Antibody Fv variants against Buchnera aphidicola ribosome-binding factor A

The target was ribosome-binding factor A from Buchnera aphidicola, a member of a bacterial protein family that helps the small ribosomal subunit mature. Its binding site spanned helices, strands and the loops around them.

Target sequence: MLKNFNRAERLGHCFQKELSYILYHNIHDPRLFHKGTITNVSVSRDFKYGKVFIILWSLQNKKKISQYLKILQNASGFISFLLGKRISLRILPKLFFFHDSSFLEGEKISLILKKK

Starting binder sequence: VH: DVQLQESGPSLVKPSQTLSLTCSVTGDVRRISVLSWIRKFPGNRLEYMGYVDFNGITGYNPSLKSRISITRDTSKNQYYLDLNSVTTEDTATYYCANATGIYWGQGTLVTVSA VL: DIVLTQSPATLSVTPGNSVSLSCRASQSVDDDLHWYQQKSHESPRLLIKYASTLESGIPSRFRGRGRGTRFRLSINSVETEDFGMYFCQQDEKAPWTFGGGTKLEIK

Co-folded model of the target and the binder:
């Protein structure tokens, strides 16, 4: 149990690096290009699922966030396929993309204190 | 808050490499993308490039293969290297976060024989 | 590259009067257009993000508007601290680009 948890954590770090490469180099949709940064990847203990957390550099509203995530999610099968080609996995994980609401790029400290 | 500070030489000879450091202090977790921008004499600003949290870089095509932006996460430092400089590279160099909220104070670099 | 053209290049104004600055993009940047102020020997200061959203701590006399290719920055009742350079910047399409600037100076 603990061994699989540690392996899942290490795989999450590997996915973060490789998925960042894929999004920059292999995804050519201009709506995705140069728009965001992966901040964390959480892999399920059974290694079948990956939650990918992303901050978007210039987002202000839910509509733009939702549009970006929808585009990523629609491409998730292709992204997972490319991930499998870059690393040796027996089972390709299903990827789910989320906005990282805990990571506020460049926000003033006063805005963060108001939320607490 | 976050504080950014540029450091490096103020004078560089033509054909040499311009090397600058951006040091980040304060709540460094708020910087997922660090950018370099320069201001030429005559007030023209140019976005040079960035490096993100995962080491992914993006460079202005106008700088071609002359530019390299790197980081040292253990020191919270970011580096700009600009190869084969000419007098056209004389400018004030800034580091900034992606949203433009945090900027360093800028450092003037003169390229002169 | 998306070219941002600012006009006028220089704008002279008496404190207390209002002004409007123009930024025109060579192609649509939607609302990914931001305004910076830069005073002599200082770093740029973000005023307006996403065409019309006032950055925290910026006085309400500043107002941005526009979408697509035409944008304006308005300053109601200019104060002596407002003199300096003003730049628009787009981050819709890489490479990110800046306008040539408008110098706001005392008349």
């Amino acid at each position: 149990m603990l061994k699989n948890f540690n392996r899942a954590e290490r795989l999450g770090h590997c996915f973060q690096k490789e998925l960042s490469y894929i999004l920059y180099h292999n995804i050519h949709d201009p709506r995705l290009f140069h728009k965001g940064t992966i901040t964390n990847v959480s892999v399920s203990r059974d290694f079948k699922y990956g939650k990918v957390f992303i901050i978007l550099w210039s987002l202000q509203n839910k509509k733009k966030i939702s549009q970006y995530l929808k585009i990523l999610q629609n491409a998730s099968g292709f992204i997972s396929f490319l991930l499998g080609k870059r690393i040796s996995l027996r089972i390709l994980p299903k990827l789910f993309f989320f906005h990282d609401s805990s990571f506020l790029e460049g926000e003033k400290i006063s805005l963060i204190l108001k939320k607490k | 808050d976050v504080q950014l500070q540029e450091s490096g030489p103020s004078l560089v000879k033509p054909s040499q490499t311009l090397s600058l450091t951006c040091s980040v202090t304060g709540d460094v977790r708020r910087i997922s993308v660090l950018s370099w921008i320069r201001k030429f004499p005559g007030n023209r600003l140019e976005y040079m490039g960035y490096v993100d949290f995962n080491g992914i870089t993006g460079y202005n095509p106008s700088l071609k293969s002359r530019i390299s932006i790197t980081r040292d996460t253990s020191k919270n430092q970011y580096y700009l290297d600009l190869n084969s400089v000419t007098t056209e590279d004389t400018a004030t160099y800034y580091c900034a976060n992606a949203t433009g909220i945090y900027w360093g104070q800028g450092t003037l670099v003169t390229v002169s024989a | 590259d998306i070219v941002l053209t600012q006009s006028p290049a220089t704008l002279s104004v008496t404190p207390g009067n209002s002004v409007s600055l123009s930024c025109r993009a060579s192609q649509s940047v939607d609302d990914d257009l931001h305004w910076y102020q830069q005073k002599s020997h200082e770093s740029p200061r973000l005023l307006i993000k996403y065409a019309s959203t006032l950055e925290s701590g910026i006085p309400s006399r500043f107002r941005g508007r526009g979408r697509g290719t035409r944008f304006r920055l308005s300053i109601n009742s200019v104060e002596t601290e407002d003199f300096g350079m003003y730049f628009c910047q787009q981050d819709e399409k890489a490479p990110w680009t800046f306008g040539g600037g408008t110098k706001l100076e005392i008349k």

Every structure and binding outcome described here was a prediction from modeled target and binder complexes, and none was measured. Binder residues carry the prefix HC or LC for the heavy or light chain, and residues without a prefix belong to the target. Numbering runs sequentially along each chain and follows no antibody scheme.

In the starting model, CDR-H2 lay across the target helix bearing Gln16, Ser20 and Tyr24 and the strand from Thr37 to Thr39. Both chains met the target loop residues His34 and Trp57, and CDR-L1 faced Lys64. Each round was built on and compared with the reference, meaning the best design up to that point.

Round 1 tested HC N54D, which in the model appeared to leave the binder far worse at binding the target. HC Asn54, in CDR-H2, had rested against Ser20 and hydrogen bonded to Gln16, Ser20 and the backbone of Ile38. The variant could not be placed on the target with confidence. Asparagine can both donate and accept hydrogen bonds, whereas the similarly shaped aspartate only accepts them and carries a charge, so the site probably depended on the neutral amide.

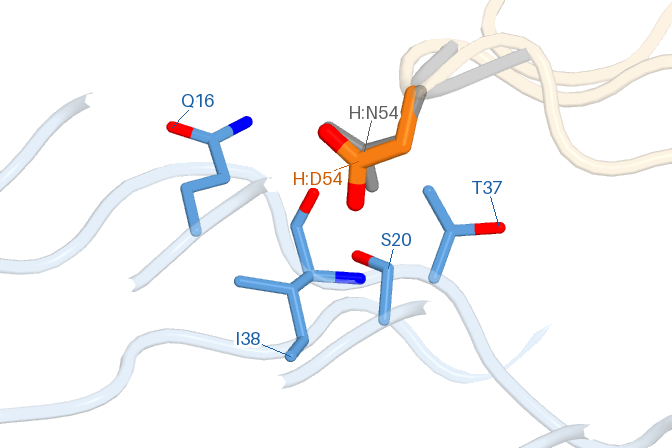
HC N54D laid onto the reference pose, with the old side chain in gray, the new one in orange, and target Gln16, Ser20, Thr37 and Ile38 in blue. The close-ups each come from a single predicted structure, whose polar contacts are dashed; only those that persist from model to model count as bonds in the text.

In round 2, once HC S32R was in the sequence, predicted affinity was lower. HC Ser32 of CDR-H1 had sat against Phe103 and hydrogen bonded to Glu105 through both its side chain and its backbone. An arginine might seem a natural partner for that glutamate, but modeling gave no reliable arrangement of the complex. The long side chain may have been too large for the space that serine occupied.

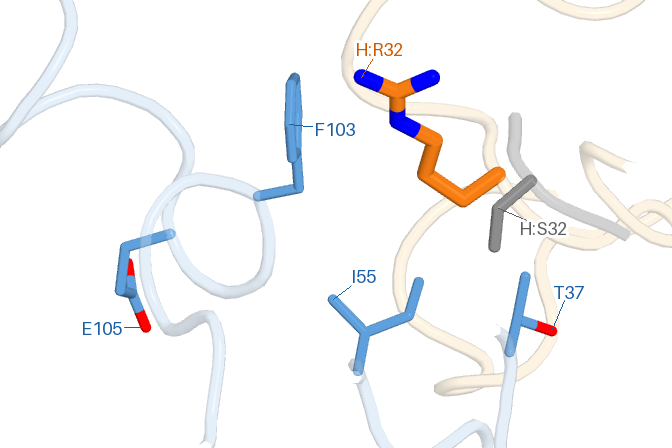
HC S32R with target Thr37, Ile55, Phe103 and Glu105.

Round 3 introduced LC A94M, and the bottom line was improved predicted binding. This CDR-L3 position leaned on His34 both before and after the substitution, so no new partner accounted for the gain. Methionine is longer and more flexible than alanine and plausibly covered the histidine ring more fully. The variant became the reference.

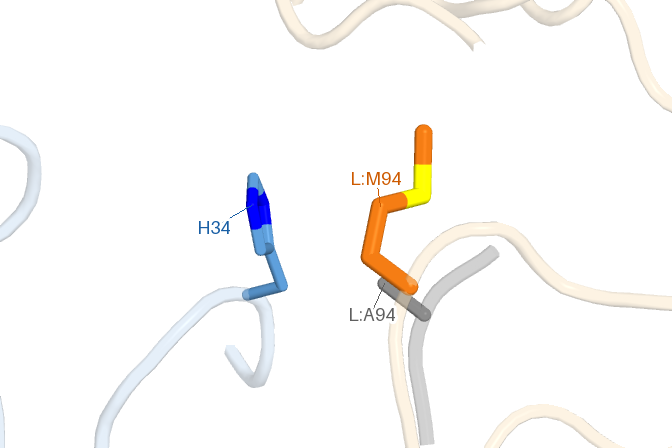
LC A94M beside target His34.

Under HC G58F, in round 4, modeled binding to the target was improved. HC Gly58 in CDR-H2 had only grazed Tyr24 and His34, while the phenylalanine settled against His34. An aromatic ring offers a broad surface to a histidine, and here it likely filled space left empty by glycine. The substitution was carried forward alongside LC A94M.

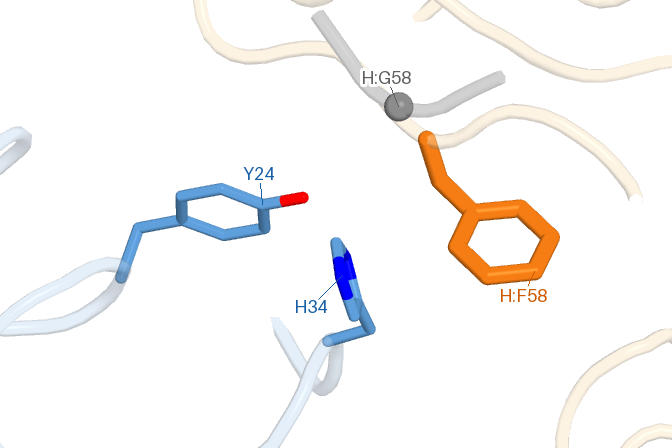
HC G58F with target Tyr24 and His34.

Round 5 tried HC S32V, which appeared to make the modeled binder better at binding the target. In the reference, HC Ser32 touched Thr37 and hydrogen bonded to Glu105. Valine gave up that bonding and packed against both residues, while HC Thr99 lost its packing on Glu105. Taken with the arginine result, this suggested room for a slightly larger, compact side chain whose fit could outweigh the lost polar contacts. HC Val32 joined the reference.

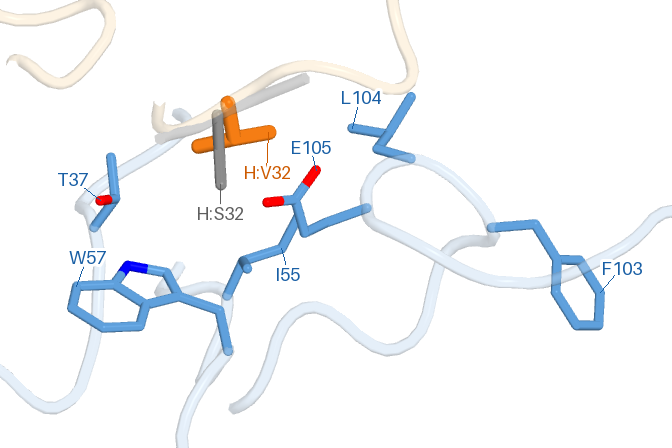
HC S32V among target Thr37, Ile55, Trp57, Phe103, Leu104 and Glu105.

With HC T99R in place for round 6, computed affinity was essentially unchanged. HC Thr99, in CDR-H3, had made only glancing contact with Trp57, Glu105 and Gly106. Arginine lay against Trp57 and Gln60 and hydrogen bonded to the backbone of Leu56, Trp57 and Glu105. These added contacts did not explain the flat result, although the cost of ordering a flexible, charged side chain and stripping its water may have offset them. The substitution was not kept.

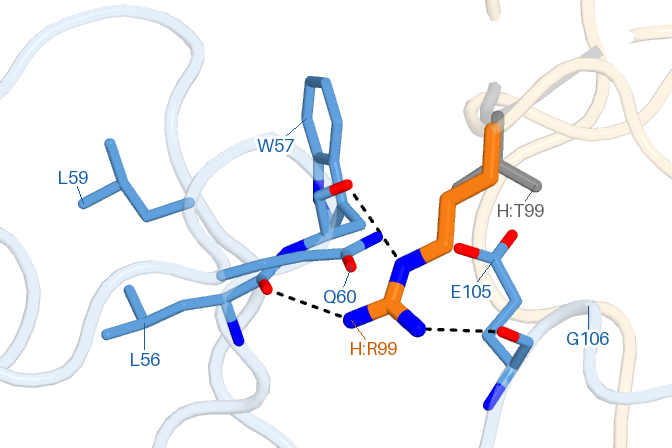
HC T99R with target Leu56, Trp57, Gln60, Glu105 and Gly106.

Round 7 made LC T53N, and the upshot was that predicted binding was about the same. LC Thr53 in CDR-L2 had no lasting contact with the target, and asparagine merely brushed Gln60. Exchanging small polar residues at the rim of the interface apparently mattered little, and the reference kept its threonine.

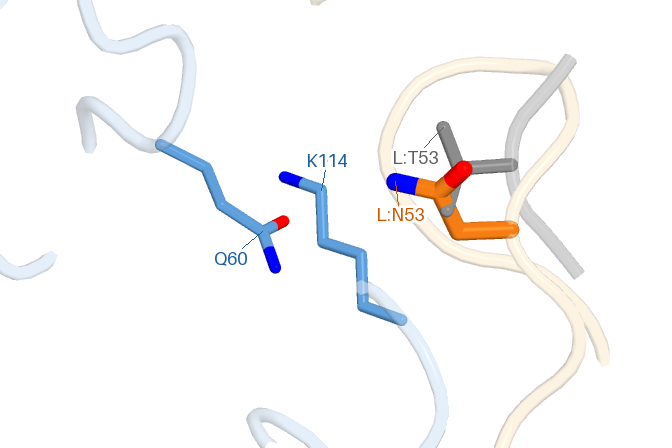
LC T53N near target Gln60 and Lys114.

Round 8 applied HC N54D to the current reference, and predicted binding was severely impaired. HC Asn54 had still been hydrogen bonded to Gln16, Ser20 and the Ile38 backbone, and it packed against Gln16 as well as Ser20. As in round 1, the aspartate variant had no dependable placement. The gains made elsewhere did not make this substitution tolerable.

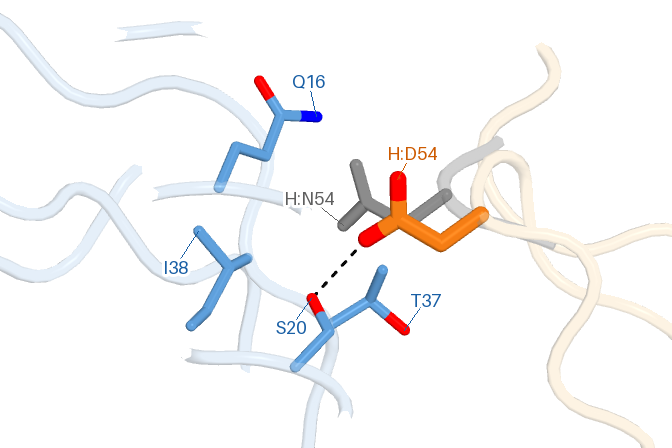
HC N54D with target Gln16, Ser20, Thr37 and Ile38.

In round 9, HC I101D appeared to leave the binder worse at binding in the model. HC Ile101 of CDR-H3 had lain against Gly106 and Lys108, whereas aspartate held no steady contact and formed no salt bridge with the lysine. The position seemed to benefit from nonpolar packing, and a nearby opposite charge was no guarantee of an ion pair. Isoleucine stayed.

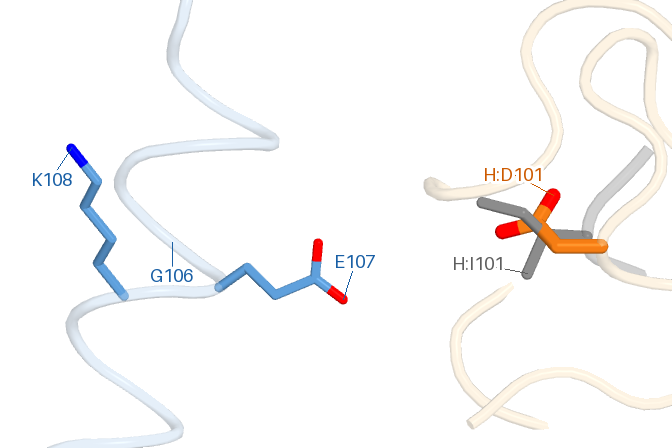
HC I101D with target Gly106, Glu107 and Lys108.

Round 10 combined HC N54R with LC T53H, and once both were in the sequence, predicted affinity was far lower. In the reference, HC Asn54 linked Gln16 and Ser20 to the Ile38 backbone, while LC Thr53 had no stable partner. The variant's position on the target was too uncertain to assign contacts. The earlier rounds made HC N54R the likelier cause, since it again replaced the neutral amide with a charged group, but neither substitution was tested alone. Both were dropped.

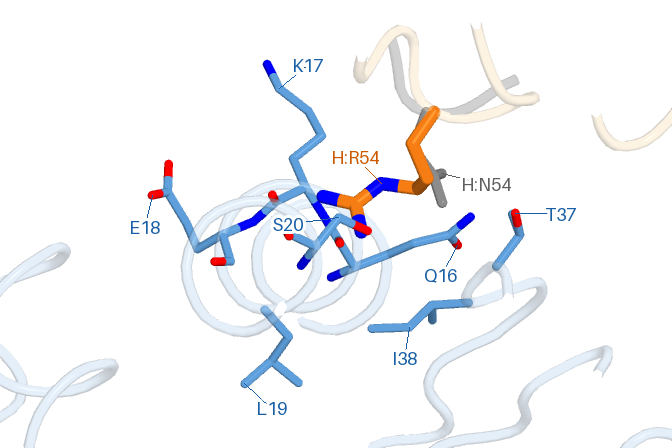
HC N54R laid onto the reference pose, with target Gln16 through Ser20, Thr37 and Ile38.

For HC R29M in round 11, the bottom line was poorer predicted binding. HC Arg29 in CDR-H1 had no persistent target contact, and methionine only skimmed Phe103, so the contacts did not explain the loss. An effect on loop shape or longer-range electrostatics was possible. The reference retained arginine.

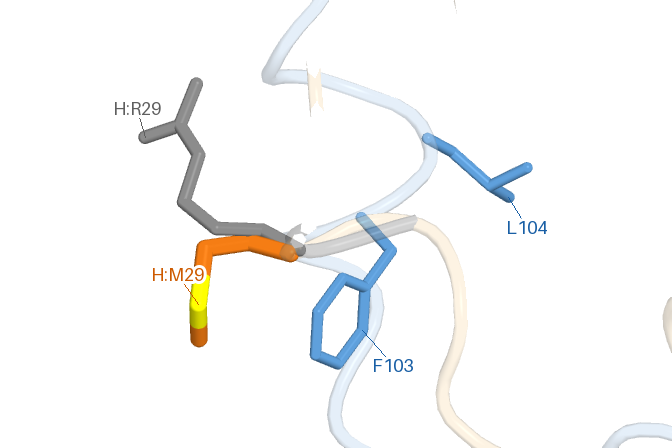
HC R29M near target Phe103 and Leu104.

Under HC A98G, in round 12, computed binding was greatly impaired. HC Ala98 in CDR-H3 had pressed against Trp57, and glycine no longer held any regular contact with the target. Removing the methyl group took away a nonpolar surface for the indole ring and may also have loosened the loop, because glycine allows much more backbone freedom. The substitution was discarded.

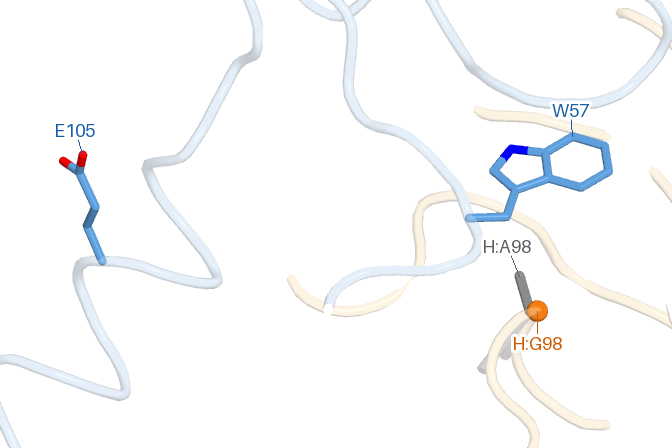
HC A98G with target Trp57 and Glu105.

Round 13 tested HC A98E, which in the model appeared to make the binder worse at binding. The packing of HC Ala98 on Trp57 was lost again, and glutamate found no stable partner in its place. A longer, acidic side chain was probably ill suited to a spot beside a tryptophan and near Glu105. Alanine, which had outperformed both a smaller and a larger residue, remained.

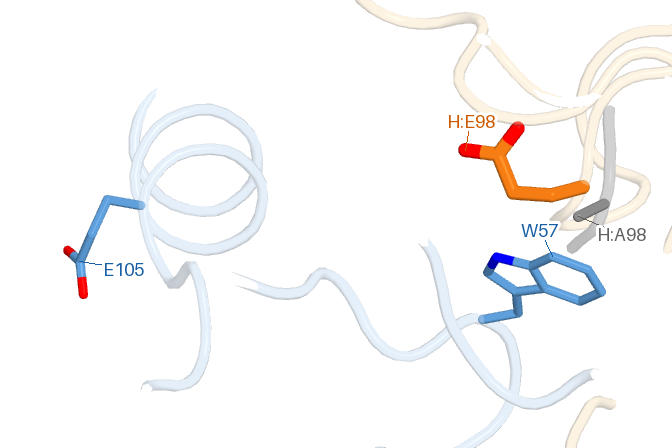
HC A98E with target Trp57 and Glu105.

Once LC S56I was introduced in round 14, expected affinity stayed about level. LC Ser56 of CDR-L2 had rested on Leu111, and isoleucine met Lys108 instead. This looked like a trade between peripheral contacts of similar worth, and the reference was left as it was.

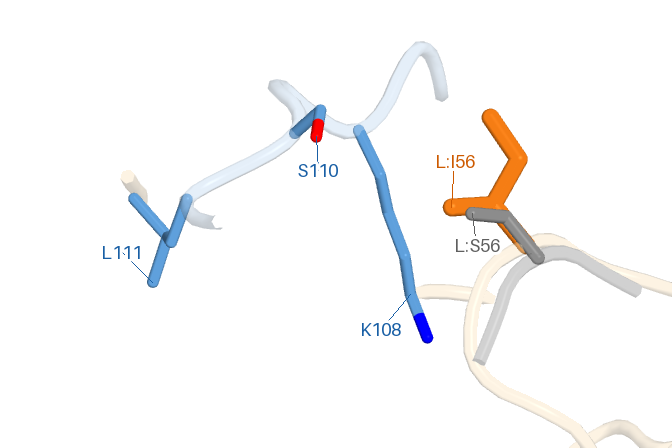
LC S56I with target Lys108, Ser110 and Leu111.

Round 15 made HC I56H, and the result was much poorer predicted binding. HC Ile56 in CDR-H2 had packed against Ser20 and Tyr24 on the target helix. Histidine kept those neighbors, added Tyr21 and hydrogen bonded to its backbone, so the contacts alone did not account for the drop. A flat, polar ring may have fitted this surface less well than a branched aliphatic group, or cost more to bury. Isoleucine was retained.

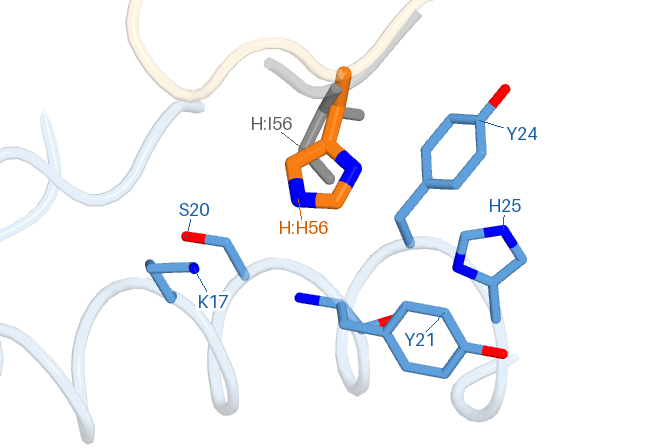
HC I56H with target Lys17, Ser20, Tyr21, Tyr24 and His25.

Round 16 paired HC F53I with HC G55D, both in CDR-H2, and modeled binding under the pair was improved. HC Phe53 had covered Thr37, Ile38 and Thr39, and isoleucine kept the contacts with the threonines. HC Gly55 had lacked a steady partner, whereas aspartate formed a salt bridge with Lys17. Nearby, the backbone of HC Thr57 lost its hydrogen bond to Tyr24. The new charge pair was a plausible source of the gain, as was a better fit on the strand, but the two substitutions were never separated. Both entered the reference.

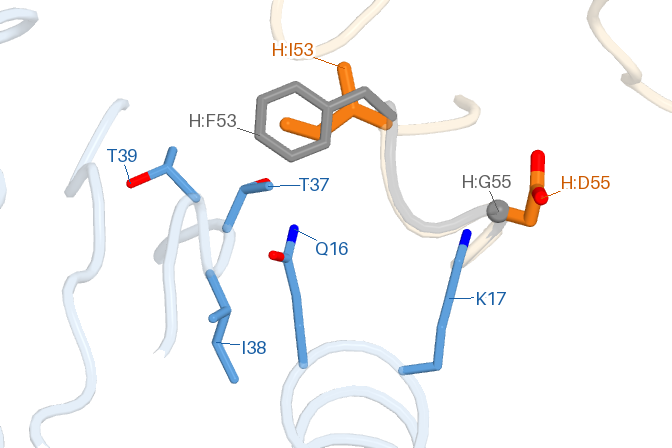
HC F53I and HC G55D with target Gln16, Lys17, Thr37, Ile38 and Thr39.

Round 17 put HC T99R into this reference, where it appeared to leave the modeled binder no better or worse at binding. HC Thr99 had scarcely reached Trp57. Arginine packed against that residue and hydrogen bonded to the backbone of Leu56 and Trp57. As in round 6, the extra contacts brought no clear benefit, and threonine stayed.

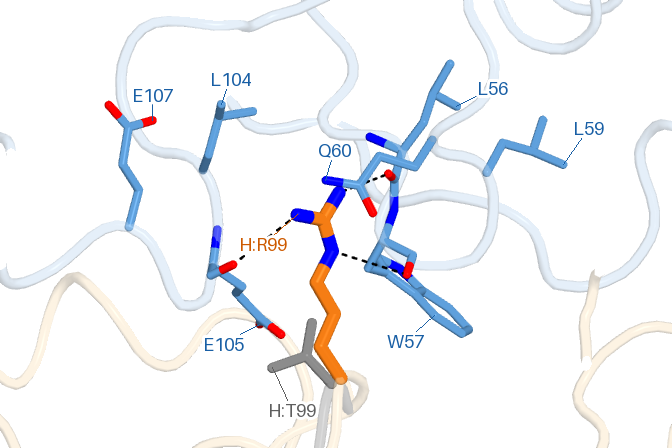
HC T99R with target Leu56, Trp57, Leu59, Gln60 and Glu105.

The best design of the series was the reference set in round 16, which carried HC S32V, HC F53I, HC G55D, HC G58F and LC A94M. Its predicted binding was far better than that of the starting design, and its interface was modeled with confidence.

Final binder sequence: VH: DVQLQESGPSLVKPSQTLSLTCSVTGDVRRIVVLSWIRKFPGNRLEYMGYVDINDITFYNPSLKSRISITRDTSKNQYYLDLNSVTTEDTATYYCANATGIYWGQGTLVTVSA VL: DIVLTQSPATLSVTPGNSVSLSCRASQSVDDDLHWYQQKSHESPRLLIKYASTLESGIPSRFRGRGRGTRFRLSINSVETEDFGMYFCQQDEKMPWTFGGGTKLEIK

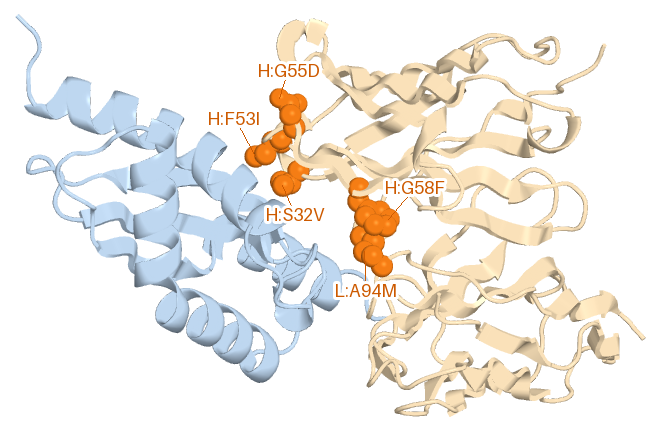
The whole final complex, with the target in pale blue, the binder in pale orange and the side chains that differ from the start as orange spheres.

Overall, the predictions favored a binder anchored by CDR-H2 across the target's helix and strand. They called for a neutral amide at HC 54 to hydrogen bond with Gln16, Ser20 and the Ile38 backbone, and a branched hydrophobic residue at HC 56 against Ser20 and Tyr24. HC Ile53 on the strand and HC Asp55 opposite Lys17 were favored as a pair. Framework residue HC Arg71 also lay near Lys17 in the final model, a possible repulsion that went untested.

Around the target's loops, the predictions favored well-fitted nonpolar side chains: phenylalanine at HC 58 and methionine at LC 94 against His34, alanine at HC 98 against Trp57, and a compact valine at HC 32, which ended up against Thr37 and Phe103. HC Val33, HC Tyr50 and LC Trp96 also lined Trp57, and LC Asp30, LC Asp31 and LC Asp32 paired with Lys64, although none of these was varied.

The predictions argued against charge at HC 54, histidine at HC 56, arginine at HC 32, and glycine or glutamate at HC 98. They also preferred HC Arg29 to methionine and HC Ile101 to aspartate, even though neither was a steady contact in the final model. The single substitutions at HC 99, LC 53 and LC 56 made little difference, and added hydrogen bonds were not in themselves a sign of better predicted binding.